# Substitutions in a minibinder against a PPOX class F420-dependent oxidoreductase

The target was a PPOX class F420-dependent oxidoreductase from Actinomycetota.

Target sequence: MTTLSDEQAQLFLGKNFGTVATVRSDGSPHLTVLWLDWDGQNVVLNTAYGRAKPRHLQRDPRVTVTVFPPEDPYRYVSVSGTAELIDEGAAEHIHKLGKKYRGWDEYPLEPGERRVIIKVHAERIDAHGFSR

Starting binder: DDDDEVFSLEDINLSNPEEAREAVRHLLYGIRPMRRMGLFPDDSDAERDERFREFMRRFDEELKRFLEDL

Predicted starting complex, target first:
């Protein structure tokens, strides 16, 4: 099983933004800047149905997530693999992320908004700028 | 799907100039791993290069438009 070192995982646990790449219908990438999480085993993201990423991932689960700290973009981790979309717990998870990134007690969900978790099953990790 | 912008920002506070600038940095540096994603596995190298150039052209156009509004 491909996994991150503790030092690498800290980039996902911190308040860094990440960039996720998904695959459009013509095979070209779509990039999203978003919030990140790490569950001890996998990179975890949150989004909402009706946006581009769930549509892309339902058709083609290939995904890459990249994170770096604001002071050094050359110290980065890129995780590539396949995405699993998970409905259960998604609202609780976006509240967790809203607390992490904004200090909000509750994420301001819009009426009818359906959150979804993106769990990344890593197949390849590229990391640069880390100690041996 | 084909008509979607090539990038988007989720939960980014664009009214905060520092946060907006950081998000743009993540867009620019987030391009780095795209050649390693295994895109277009059935295309020749020349076909993949052309697709990547077209993506970069669209990305540059959309980023310029985004920055003008920022």

All structures and effects on binding were computed predictions, not measurements.

1. The first mutant carried Glu22→Arg in the binder's first helix, where glutamate lay against target Phe17 and Pro70. Its predicted binding paralleled that of the starting design, which remained the current lead. Arginine kept the Phe17 contact and exchanged Pro70 for a hydrogen bond to the backbone of target Lys15, apparently an even trade.

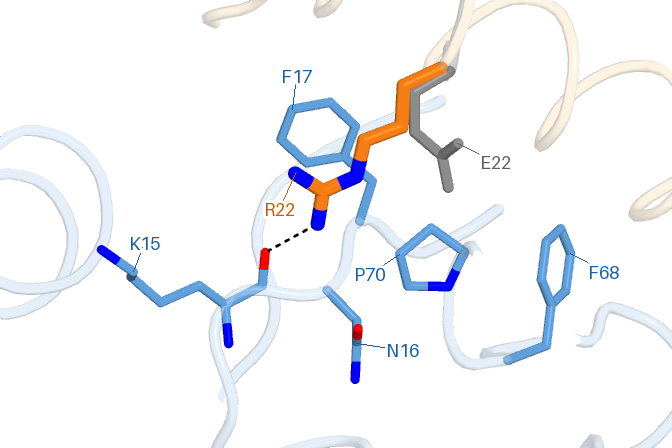
Glu22→Arg near target Lys15, Phe17 and Pro70, with the old side chain gray, the new one orange and target residues blue. Throughout, dashed lines are the polar contacts of just the one model drawn; the discussion ignores those that don't recur across predictions.

2. Ile12→Val shortened a binder loop residue that touched target Phe17 and Val33. Modelled binding stayed level, and isoleucine was kept. Valine reached Phe17 but not Val33, suggesting that this position's contact with Val33 was dispensable.

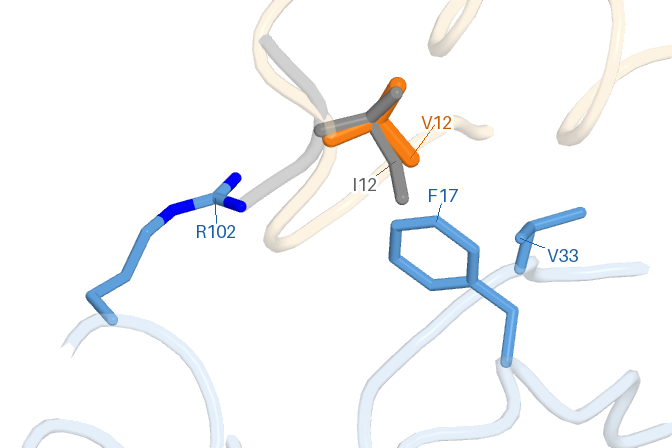
Ile12→Val beside target Phe17, Val33 and Arg102.

3. Leu9→Phe placed a ring on the binder's strand, where leucine rested on target Val33. The mutant was predicted to be comparable to the current lead and was set aside. Phenylalanine met the same valine, so its extra bulk seemed to be tolerated without finding a new partner.

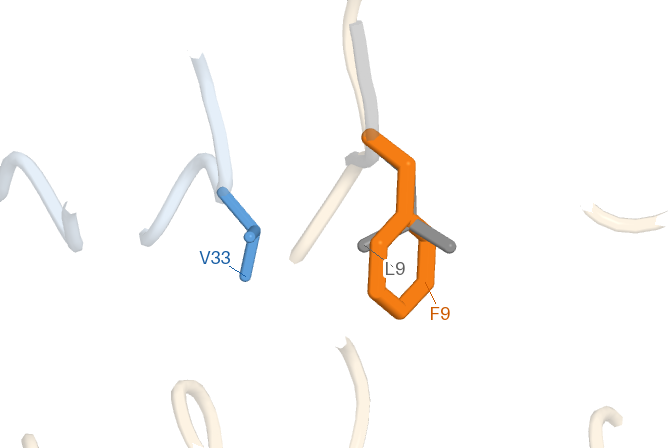
Leu9→Phe beside target Val33.

4. Glu19→Asp shortened a first-helix residue that touched target Phe17 and formed a salt bridge with target Arg102. Computed binding was flat, and glutamate stayed. Aspartate retained Phe17 but lost the bridge, while binder Asn13 came against Arg102. Either the bridge contributed little or the new contact offset its loss.

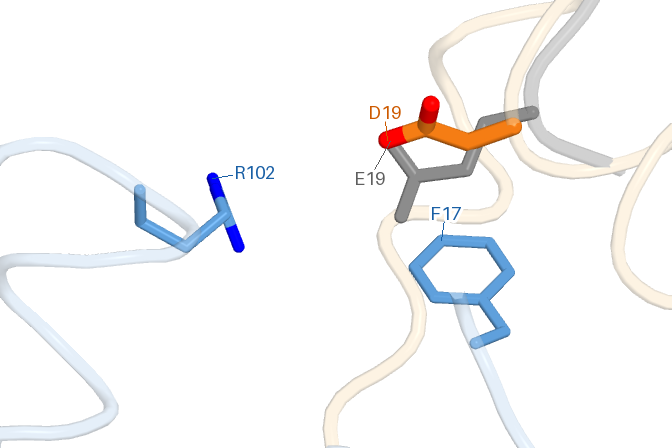
Glu19→Asp with target Phe17 and Arg102.

5. Arg32→Lys altered a first-helix residue that only grazed target Tyr74. The mutant was expected to bind about as well as the current lead, which was retained. Lysine made no lasting target contact, consistent with a peripheral position.

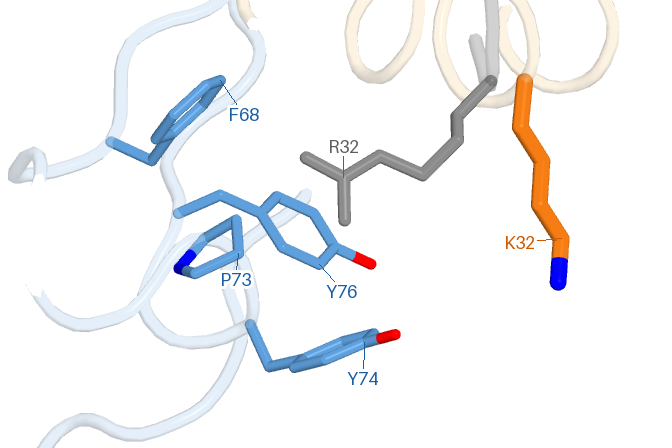
Arg32→Lys near target Pro73, Tyr74 and Tyr76.

6. Phe55→Leu/Phe59→Trp changed the binder's second helix, where Phe55 sat against target Pro29 and Leu31 and Phe59 just brushed Leu31. In the prediction, the pair underperformed the current lead and was dropped. Trp59 reached Leu31, but Leu55 kept only Pro29, and binder His26 lost its backbone hydrogen bond to target Thr19. Losing the ring at position 55 may have loosened the packing, though neither substitution was tested alone.

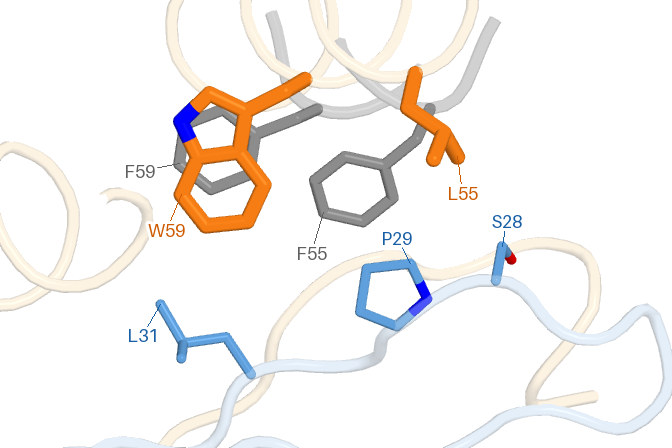
Phe55→Leu/Phe59→Trp with target Ser28, Pro29 and Leu31.

7. Gly30→Ser/Met34→Leu changed neighbouring turns of the first helix. Glycine scarcely reached target Thr19, while methionine lay against target Pro29 and Leu31. Predicted binding rose, and this mutant became the current lead. Ser30 nestled against Thr19 and hydrogen-bonded to it, and Leu34 contacted target Ala21, Leu31, Thr64 and Thr66. A small hydroxyl plausibly suited the nearby threonine, and a branched hydrocarbon the adjoining patch, but their contributions could not be separated.

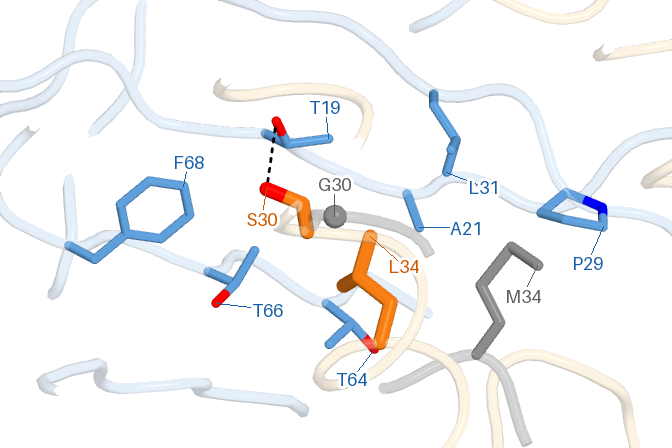
Gly30→Ser/Met34→Leu among target Thr19, Ala21, Pro29, Leu31, Thr64 and Thr66.

8. Ile12→Asn put a polar amide in the binder loop, where isoleucine now touched only target Phe17. This gave a weaker predicted binder than the current lead, so isoleucine stayed. Asparagine left Phe17 for target Val33 and hydrogen-bonded to its backbone, while binder Ser8 and Glu10 lost their backbone bonds to that valine. The amide probably competed with the strand pairing, besides giving up a nonpolar contact that Val12 had preserved.

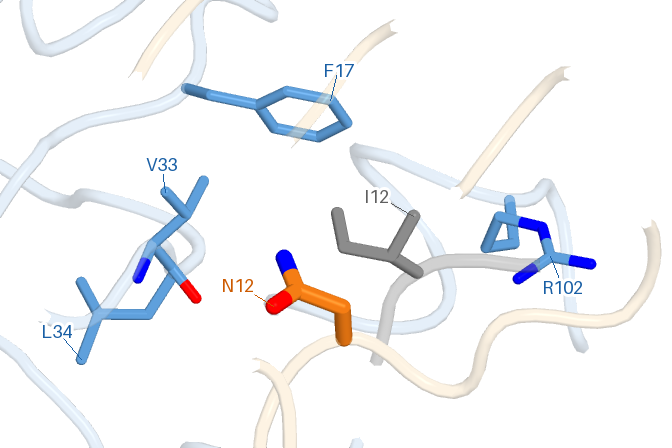
Ile12→Asn near target Phe17, Val33 and Leu34.

9. Arg51→Gln removed a charge from the second helix, where arginine touched target Gly27 and hydrogen-bonded to the backbone of target Asp26. The prediction was for essentially unchanged binding, and the substitution was not adopted. Glutamine had no persistent partner on the target, which suggested that arginine's contacts with this loop added little.

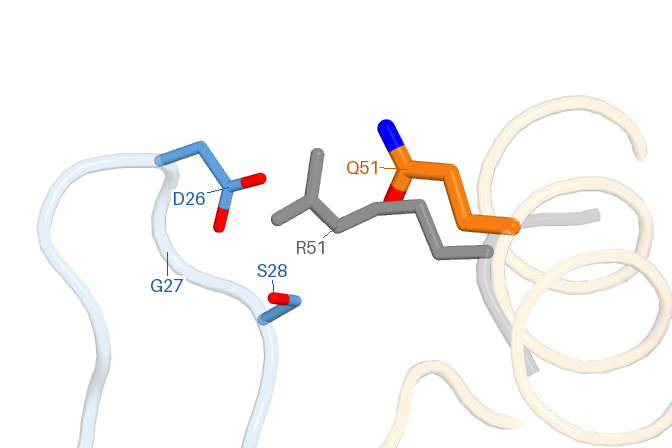
Arg51→Gln beside target Asp26, Gly27 and Ser28.

10. Phe55→Ile replaced the second-helix ring that rested on target Pro29 and Leu31. With it in place, the binder was expected to bind less well, and phenylalanine was kept. Isoleucine touched target Ser28 instead of either former partner. Like leucine in mutant 6, it missed Leu31, so the ring's reach probably mattered for spanning this nonpolar patch.

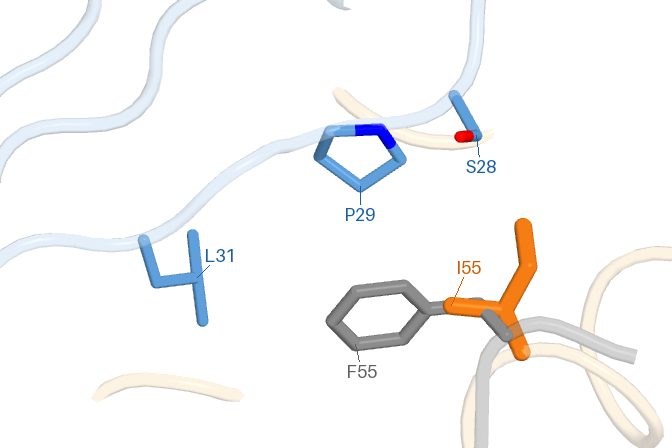
Phe55→Ile with target Ser28, Pro29 and Leu31.

11. Leu34→Glu introduced an acid where the binder's leucine contacted target Ala21, Leu31, Thr64 and Thr66. Its modelled binding fell short of the current lead's, and it was discarded. Glutamate lost all those partners and only skimmed target Tyr76 in an altered pose. Burying a charge on this uncharged patch would likely have cost too much in lost hydration.

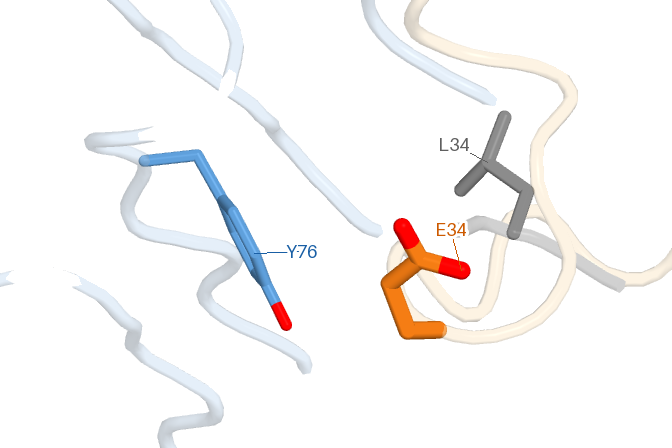
Leu34→Glu near target Tyr76, with the old binder laid onto the new pose.

12. Ser30→His enlarged the binder residue that touched and hydrogen-bonded to target Thr19. Computed binding dropped sharply, and serine stayed. Histidine still touched Thr19 but bonded to target Thr66 instead. Binder His26 lost its own hydrogen bond to Thr19 and its contact with target Gly18, and binder Ala23 parted from target Phe17. The ring seemed too large for a spot where the helix ran close to the target.

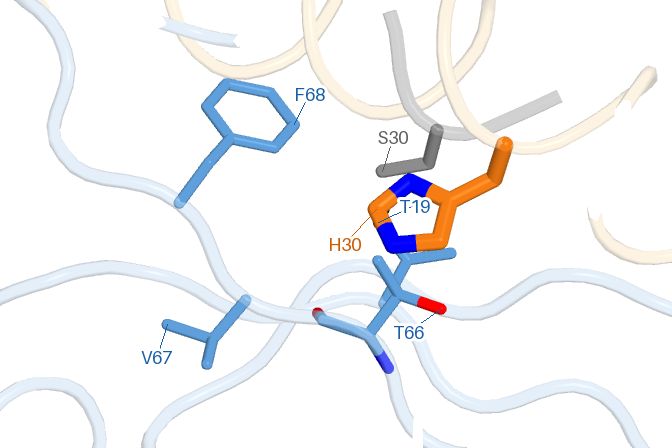
Ser30→His with target Thr19, Thr66 and Phe68.

13. Ser30→Trp put an indole in place of the same serine, the partner of target Thr19. The mutant was a far weaker predicted binder than the current lead and was not kept. Tryptophan hydrogen-bonded to Thr19 and also reached target Leu31 and Thr66, but binder Ser8 and Glu10 lost their backbone bonds to target Val33. As with histidine, bulk appeared to buy local contacts by unseating other parts of the binder.

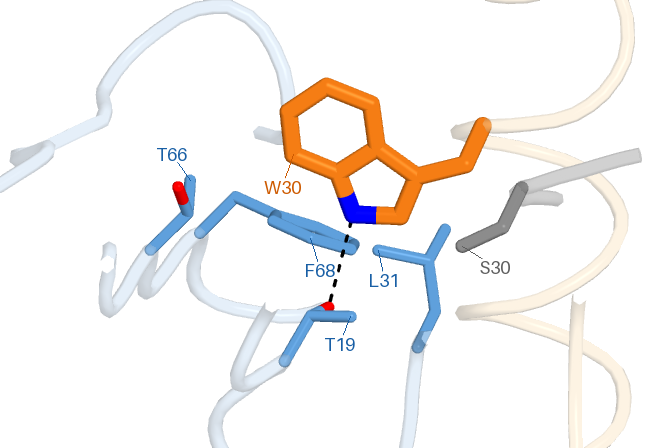
Ser30→Trp near target Thr19, Leu31 and Thr66, with the old binder laid onto the new pose.

14. Met37→Leu changed a first-helix residue that contacted target Thr64, Ser78, Val79, Ser80, Arg124 and Asp126. Predicted binding was flat, so methionine remained. Leucine kept only Thr64, and binder Arg36 lost its salt bridge to Asp126. However, binder Leu39 gained target Val23, Arg62 and Val63, which may have compensated.

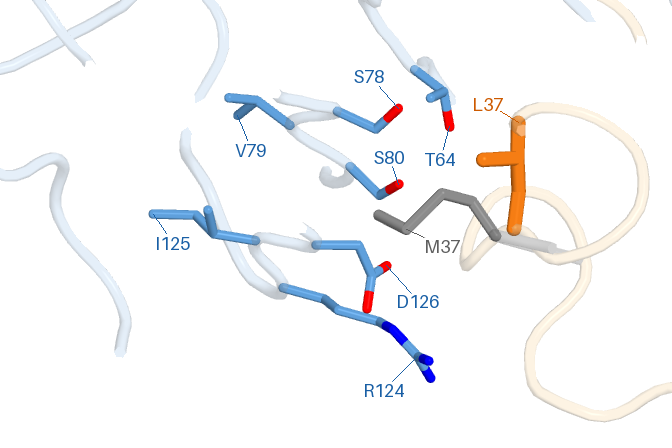
Met37→Leu among target Thr64, Ser78, Ser80, Arg124 and Asp126.

15. Pro33→Lys replaced a first-helix proline that leaned on target Tyr76. The mutant was expected to bind better and became the current lead. Lysine kept Tyr76, added target Phe68 and hydrogen-bonded to the backbone of target Pro73, although binder Leu34 lost target Ala21 and Thr64. Lysine's long hydrocarbon stem plausibly suited the aromatic rings while its amine reached a carbonyl. Removing proline may also have eased the helix.

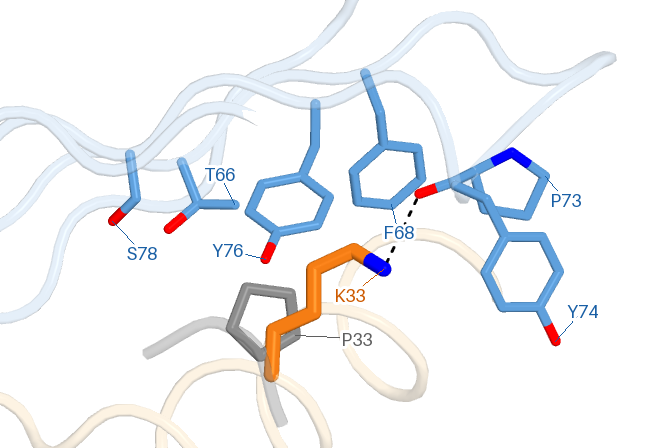
Pro33→Lys with target Phe68, Pro73 and Tyr76.

16. Asp11→Gly removed a binder loop side chain that touched target Trp35 and Tyr107 and hydrogen-bonded to the latter; the residue's backbone bonded to target Arg102. Modelled binding matched the current lead's, and aspartate was retained. Glycine lost Tyr107 but made backbone hydrogen bonds to Trp35 and Arg102, suggesting that the main chain could do much of the work here.

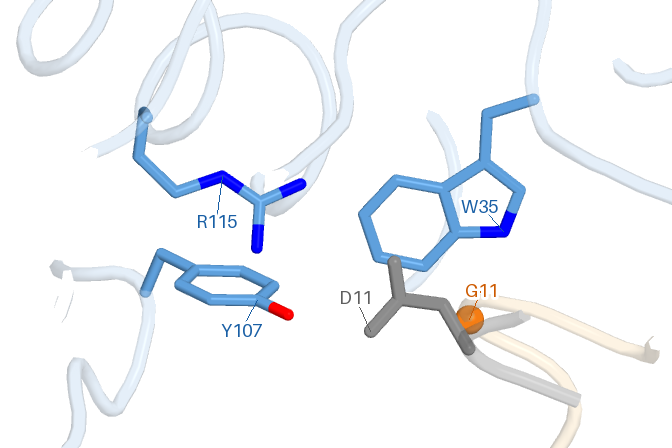
Asp11→Gly near target Trp35, Tyr107 and Arg115.

The best design overall was mutant 15, which carried Gly30→Ser/Pro33→Lys/Met34→Leu and was predicted to bind better than the starting design.

Final binder: DDDDEVFSLEDINLSNPEEAREAVRHLLYSIRKLRRMGLFPDDSDAERDERFREFMRRFDEELKRFLEDL

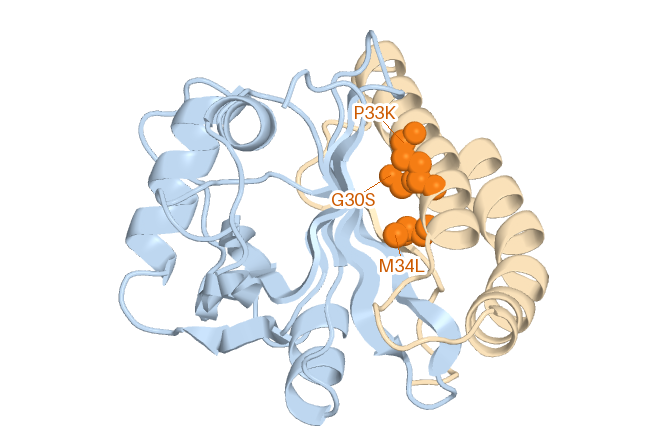
The whole final complex, with the target pale blue, the binder pale orange and the side chains that differ from the start as orange spheres.

The predictions favored a binder that paired its strand with the target and seated its first helix closely alongside. Binder Val6, Ser8 and Glu10 supplied backbone hydrogen bonds to target Leu31 and Val33, Glu10 formed salt bridges with target Arg51 and Lys53, and binder His26 lay across target Phe17, Gly18 and Thr19, though none of these binder positions was varied. On the first helix, the favored combination was a small serine at position 30 against target Thr19, a nonpolar leucine at 34 against target Leu31, and a long lysine at 33 along target Phe68 and Tyr76. Position 55 did best with phenylalanine spanning target Pro29 and Leu31, and position 12 with isoleucine or valine against target Phe17.

The predictions disfavored bulky rings at binder position 30 most strongly, and also an acid at 34, a polar amide at 12 and smaller aliphatic side chains at 55. Binder positions 9, 11, 19, 22, 32, 37 and 51 each tolerated the substitution tried, with no clear gain in predicted binding.